# Nanobody variants against a legume cysteine proteinase inhibitor

## The starting complex

The starting design was a nanobody (VHH) modelled against a cysteine proteinase inhibitor from Fabaceae. All structures and binding effects here are model predictions, and experiments might show otherwise.

Target sequence: MAALGGFTDITGAQNSIDIENLARFAVDEHNKKENAVLEFVRVISAKKQVVSGTLYYITLEANDGVTKKVYETKVLEKPWLNIKEVQEFKPITVAVNPLSVTV

Starting nanobody: QVQLVETGGGLVQAGGSLRLSCAASGNTLSLYDMGWFRQAPGKQRELVAAITTRGSINYADSVKGRFTISRDNTKGSVYLQMNSLKPEDTAVYYCAALRAGLDPNPEMYWGRGTQVTVSS

Structure prediction before any mutation:
């Protein structure tokens, strides 16, 4: 059994043009596949894993025509073939913490 | 181990067509990303077309609309249909396979190549 490689957090992913381009690619591919109309808003965070290529795990915000929602996507980049593949695109439920300390 | 054999090369006039085939010997290509590369004399080897295990496809800009890559996992074969050929397409064409998946250092396999010559 092969062991999984480690994950590496991408510092500053929310301000990275490279990560933004991958996130926009994922939203566009999702729209094509699902006949959807999501509008990319921003990258929230990302991490990567070196495999046969590089697998990016991106948390992004997009507008579904009604509200902004948070999505998680897996994008595999294979540079020697100049190919990107969206392996997963799903909404996630952001945990809300109702307890706040007010001064 | 994967052995790759390209066939279908030859001499053709500009505007003509050729179909290249890449057959895997003794193995199934269903677990491999596949690519066609070419190398003209005095030039670096370049990617022409690629098809992944999930069916994603990429073409070099110079061949888009003229070349079509496909795969038949049942026969263990990958094909390159080359239409509207130009003298600039003259090169040795190589088939390549790289195992997809979680291995960060997968082994790449290459065929011996097949010559394509496009006369003006």
């Amino acid at each position: 059994m092969a062991a999984l490689g480690g994950f590496t957090d991408i510092t500053g992913a929310q301000n990275s043009i490279d990560i933004e381009n991958l996130a926009r690619f994922a939203v566009d591919e999702h729209n094509k596949k699902e006949n959807a109309v999501l509008e990319f808003v921003r990258v929230i965070s990302a991490k990567k894993q070196v495999v046969s290529g590089t697998l990016y795990y991106i948390t992004l915000e997009a507008n579904d025509g009604v509200t902004k929602k948070v999505y998680e996507t897996k994008v595999l980049e294979k540079p020697w073939l100049n190919i990107k593949e969206v392996q997963e695109f799903k909404p996630i439920t952001v945990a809300v913490n109702p307890l706040s300390v007010t001064v | 181990q994967v052995q790759l054999v390209e066939t279908g090369g030859g001499l053709v006039q500009a505007g003509g067509s050729l179909r290249l085939s890449c057959a895997a010997s003794g193995n199934t290509l269903s677990l491999y990303d596949m690519g066609w590369f070419r190398q003209a004399p005095g030039k670096q080897r370049e990617l022409v077309a690629a098809i992944t295990t999930r069916g994603s496809i990429n073409y070099a800009d110079s061949v888009k609309g003229r070349f079509t890559i496909s795969r038949d996992n049942t026969k263990g074969s990958v094909y390159l249909q080359m239409n509207s050929l130009k003298p600039e397409d003259t090169a040795v064409y190589y088939c390549a396979a790289l195992r997809a998946g979680l291995d960060p250092n997968p082994e790449m396999y290459w065929g011996r190549g097949t010559q394509v010559t496009v006369s003006s």

Residues are numbered sequentially along each chain, without an antibody numbering scheme. The binder's CDR2 lay against the target's Leu81 to Gln87, while Asp33 in CDR1 formed a salt bridge with target Lys78. CDR3 touched target Trp80 and ran alongside Val50 to Ser52, making backbone hydrogen bonds to Ser52.

Each variant was made from, and compared with, the best design so far, called the baseline. Swaps always refer to the binder.

## CDR2 against Leu81 and Glu85

The first swap, A50D, replaced a small CDR2 residue resting against target Leu81. Predicted binding was far weaker, and the variant could not be placed reliably. A carboxylate beside leucine would probably shed water without gaining a polar partner.

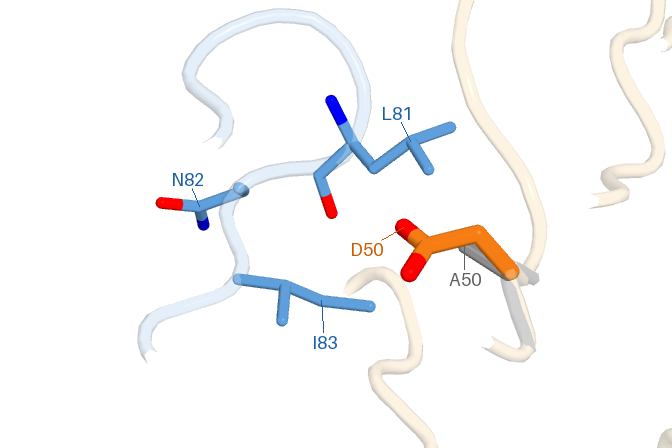
A50D laid onto the earlier pose near target Leu81, Asn82 and Ile83, with the old side chain gray, the new one orange and target residues blue. These views use one predicted model apiece and draw its polar contacts as dashes; the discussion ignores those that don't recur across predictions.

T52I and I57F were tried together. Binder Thr52 had touched target Ile83 and hydrogen-bonded to Glu85, while Ile57 only grazed Ile83. The pair ranked far worse, with no dependable pose. Isoleucine lacks threonine's hydroxyl, a plausible cause, although the bulkier Phe57 may have contributed.

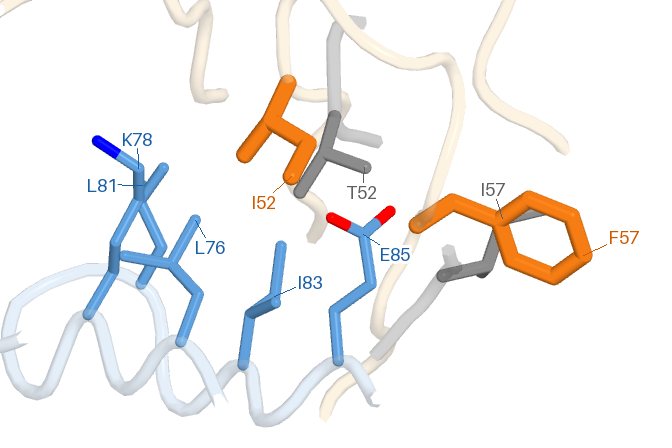
T52I and I57F with target Lys78, Leu81, Ile83 and Glu85.

T52L with S56A changed Thr52 along with binder Ser56, which also hydrogen-bonded to target Glu85. Predicted binding became much weaker and the placement uncertain. Neither new side chain can donate a hydrogen bond, so the carboxylate was probably left short of partners.

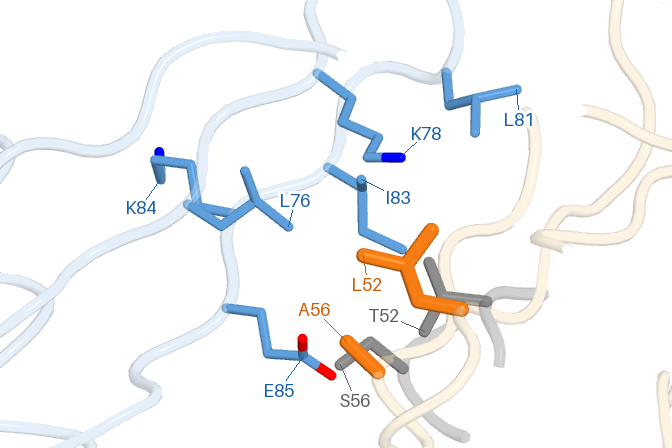
T52L and S56A with target Ile83, Lys84 and Glu85.

## CDR3 against Ser52 and Trp80

R99I altered a binder residue whose backbone hydrogen-bonded to target Ser52. It ranked worse and gave no trustworthy pose. The contacts did not explain this, though a β-branched side chain might have changed the loop's shape.

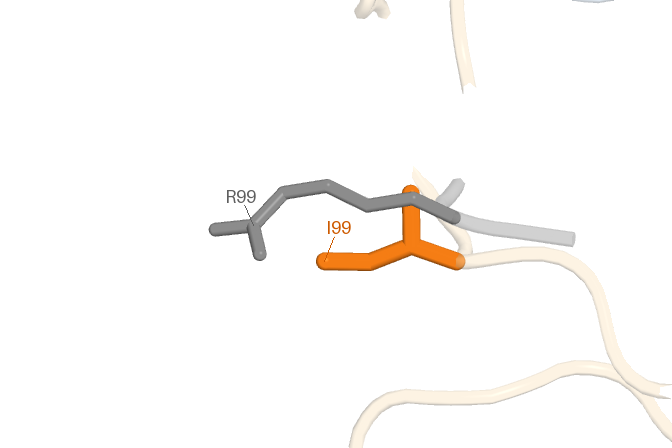
R99I, with no target residue near enough to draw.

D103E lengthened binder Asp103, another backbone partner of target Ser52. Predicted binding was weaker. Glu103 lost that bond and merely brushed Val51 and Ser52, and binder Pro104 no longer rested on Val50. Since the charge was unchanged, a shift of the loop seemed the likelier cause.

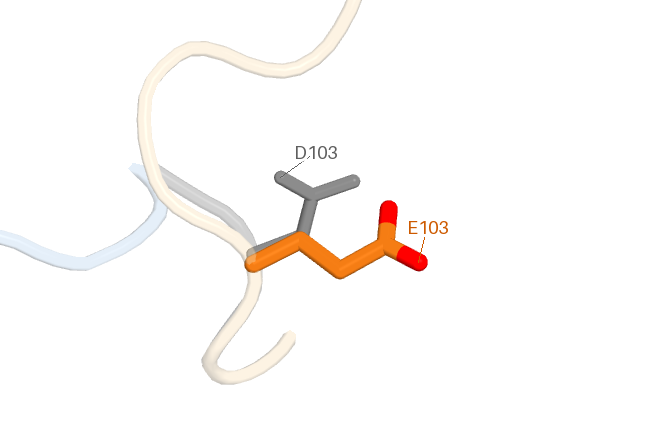
D103E, with no target residue within drawing range.

L98R put a charged side chain where binder Leu98 had lain against target Trp80. This variant ranked better and became the baseline. Arg98 kept the contact, and may have gained from a cation–π interaction between its guanidinium group and the indole ring.

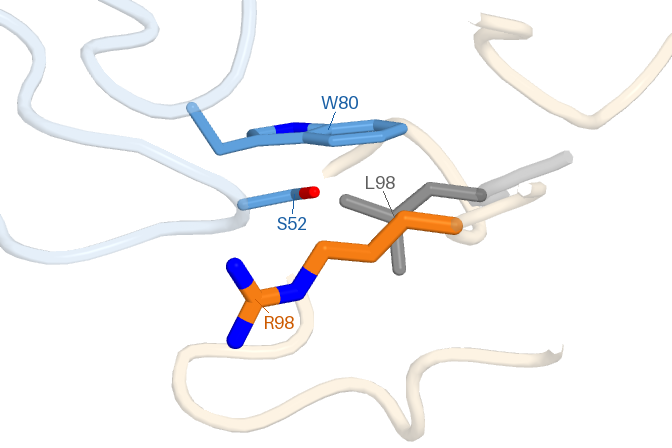
L98R with target Ser52 and Trp80.

## Around the Lys78 to Ile83 segment

D33N and S56H replaced the binder's partners for target Lys78 and Glu85, respectively. Predicted binding was far weaker, and no pose was convincing. Asparagine cannot form the salt bridge, and histidine may be too large for serine's place, but their effects could not be separated.

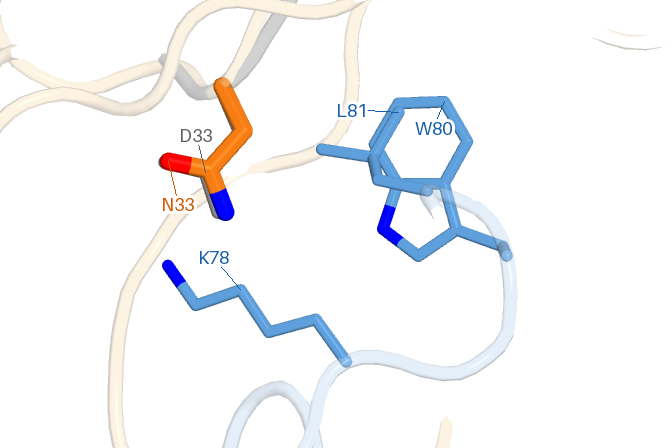
D33N laid onto the earlier pose beside target Lys78, Trp80 and Leu81.

N58Y was combined with R98L, a reversal at the Trp80 contact. Binder Asn58 had hydrogen-bonded to the backbone of target Leu81 and Asn82. The result ranked worse. Tyr58 lay against Asn82 and Ile83 without those bonds, and Leu98 still touched Trp80. Giving up arginine could account for the decline, so the tyrosine's share remained unclear.

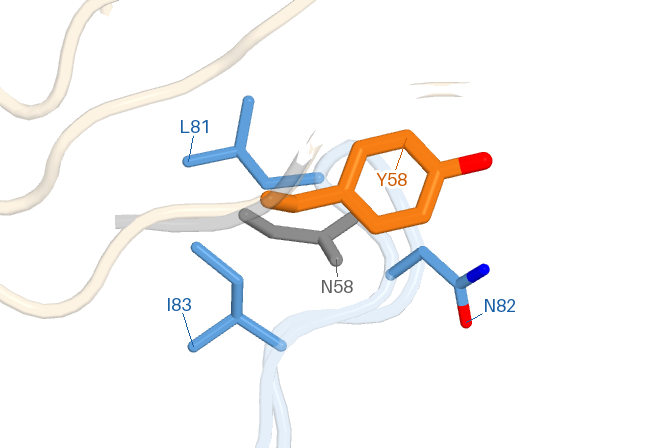
N58Y with target Leu81, Asn82 and Ile83.

## CDR3 along Val50 to Ser52

G35A and P104V changed a CDR1 glycine that skimmed target Trp80 and Leu81, and the CDR3 proline on Val50. Predicted binding was much weaker. Ala35 now pressed on Trp80, Val104 on Ala3 and Val50, and binder Leu102 on Val51, but binder Gly101 lost its backbone bond to Ser52. The proline may have held the loop in shape, or the added methyl may have crowded Trp80.

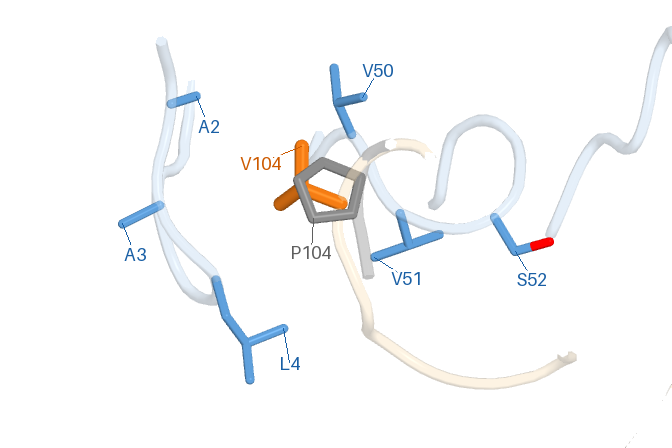
P104V with target Ala3, Val50, Val51 and Ser52.

L102D and D103L exchanged neighbouring side chains. Binder Leu102 had lightly touched target Leu4 and Val50 to Ser52, while Asp103 bonded to the Ser52 backbone. The exchange ranked better and was carried forward. Asp102 stayed peripheral, Leu103 kept the backbone bond, and binder Asn105 gained one with Val51. Better main-chain pairing was the likely benefit, though neither swap could be credited alone.

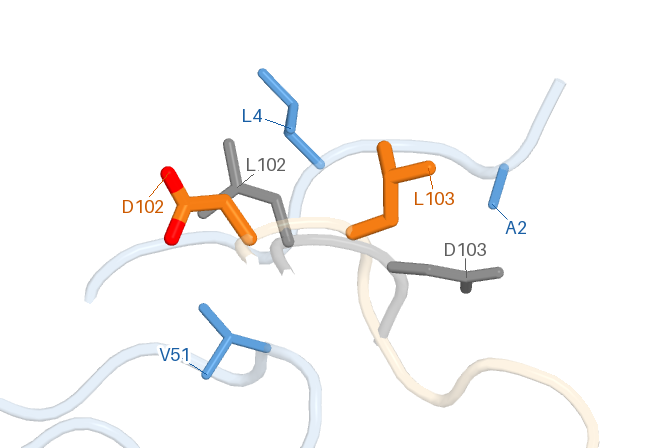
L102D and D103L with target Ala2, Leu4 and Val51.

## CDR1 against Lys78

D33E added a methylene to the binder's salt-bridge partner for target Lys78. It ranked far worse. Glu33 kept the bridge, touched Trp80 and Leu81, and hydrogen-bonded to Trp80, but binder Thr52 and Arg54 stopped packing against Glu85. The longer side chain probably nudged CDR2 out of position.

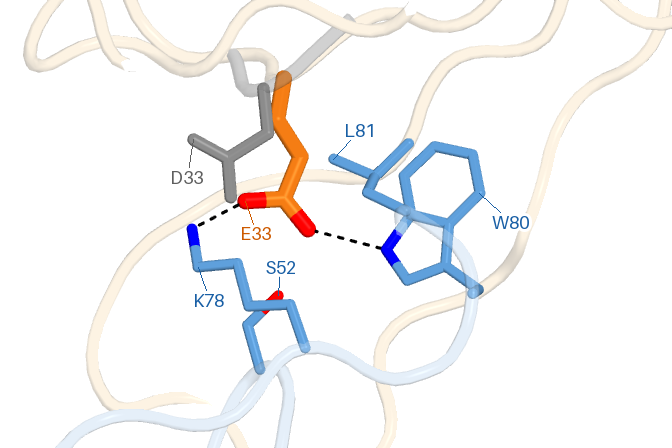
D33E with target Lys78, Trp80 and Leu81.

D33E was then paired with R98S, shortening the binder residue on target Trp80. Predicted binding was again far weaker than the baseline's, this time without a reliable pose. Serine would cover little of the indole, but D33E had been costly enough alone to explain the result.

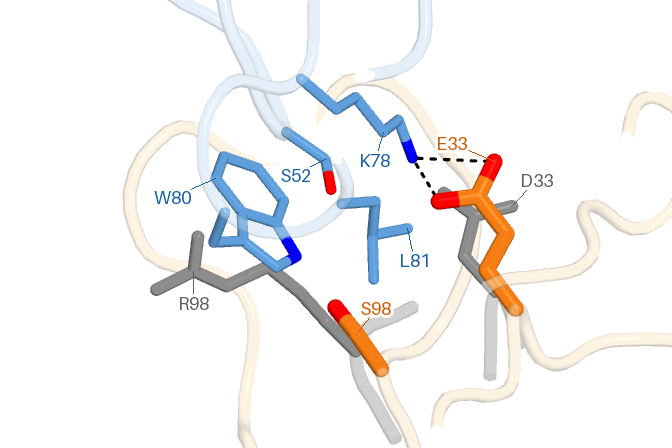
D33E and R98S with target Ser52, Lys78, Trp80 and Leu81.

## The rim around Trp80 and Ile83

I57L and A96M changed binder residues that only grazed target Ile83 and Trp80, respectively. Predicted binding was stronger, making this the new baseline. Leu57 still just reached Ile83, Met96 brushed Trp80 and Leu81, and binder Phe37 lost its packing against Trp80. These light contacts did not explain the gain or show which swap produced it.

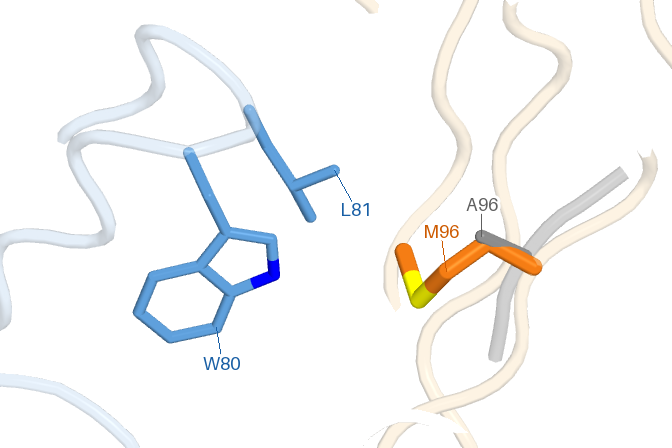
A96M with target Trp80 and Leu81.

## CDR2 against Ile83 and Glu85

S56P replaced the binder serine that touched target Ile83 and hydrogen-bonded to Glu85. The variant ranked far worse. Pro56 made only a glancing contact with Ile83, and binder Thr52 lost its hold on both target residues, hydrogen bond included. Proline has no hydrogen-bond donor and restricts the backbone, so it probably disturbed the whole turn.

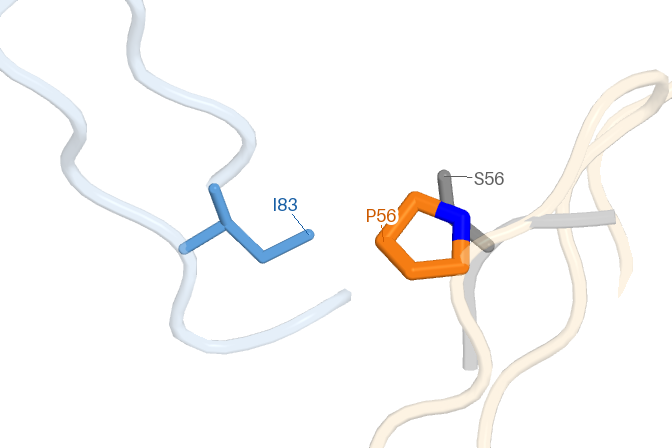
S56P near target Ile83, with the old binder laid onto the new pose.

T52E and N58T altered a binder donor to target Glu85 and the residue bonded to the Leu81 backbone. Much weaker binding was predicted, with the pose unresolved. Glu52 would probably repel Glu85, and threonine may be too short to reach the backbone.

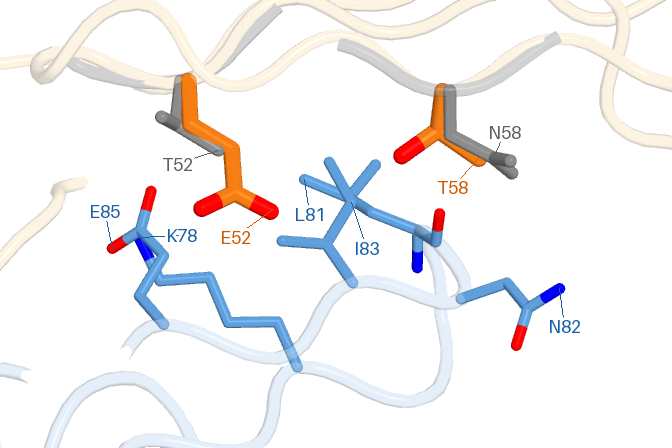
T52E and N58T laid onto the earlier pose near target Leu81, Asn82, Ile83 and Glu85.

T52Q and P104M placed longer side chains at the binder's contacts with target Glu85 and Val50. This pair ranked far worse and could not be positioned with confidence. Glutamine can donate hydrogen bonds but may not fit threonine's space, and losing proline may have loosened CDR3.

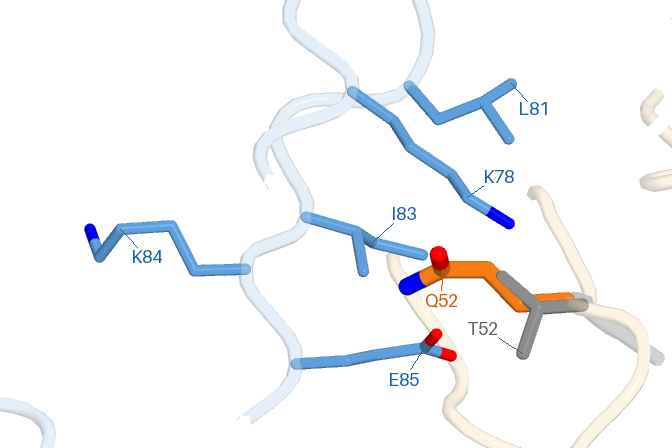
T52Q laid onto the earlier pose near target Lys78, Ile83 and Glu85.

## What the target favors

The best design carried I57L, A96M, L98R, L102D and D103L. It ranked far better than the start, and its predicted interface was confident.

Final nanobody: QVQLVETGGGLVQAGGSLRLSCAASGNTLSLYDMGWFRQAPGKQRELVAAITTRGSLNYADSVKGRFTISRDNTKGSVYLQMNSLKPEDTAVYYCMARRAGDLPNPEMYWGRGTQVTVSS

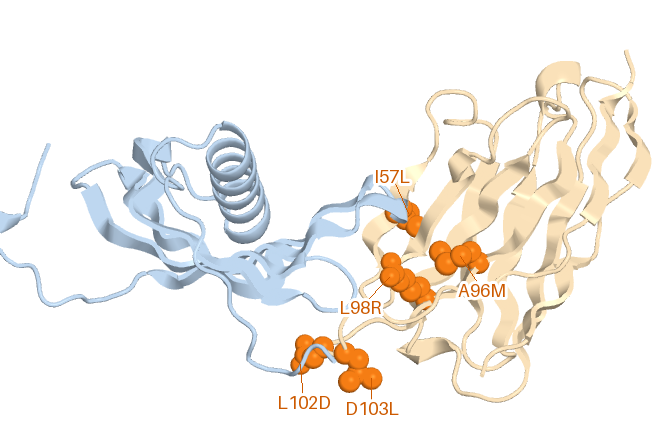
The final complex, with the target pale blue, the binder pale orange and side chains that differ from the start as orange spheres.

The predictions favored short polar side chains opposite the target's charges: binder Asp33 for Lys78, and Thr52 and Ser56 for Glu85, with Arg54 alongside. Every variant altering position 33, 52 or 56 ranked far worse, although Thr52 was never changed alone. Target Leu81 suited nonpolar neighbours, binder Leu47 and Ala50, with Asn58 bonded to its backbone. On target Trp80, arginine was preferred to leucine at binder position 98, with Met108 also in contact.

At target Val51 and Ser52, the predictions favored backbone hydrogen bonds from binder residues 99, 101, 103 and 105, with Pro104 retained on Val50. They argued against an acid at position 50, a longer acid at position 33, and swaps that add contacts at the expense of the Glu85 packing or the CDR3 backbone pairing.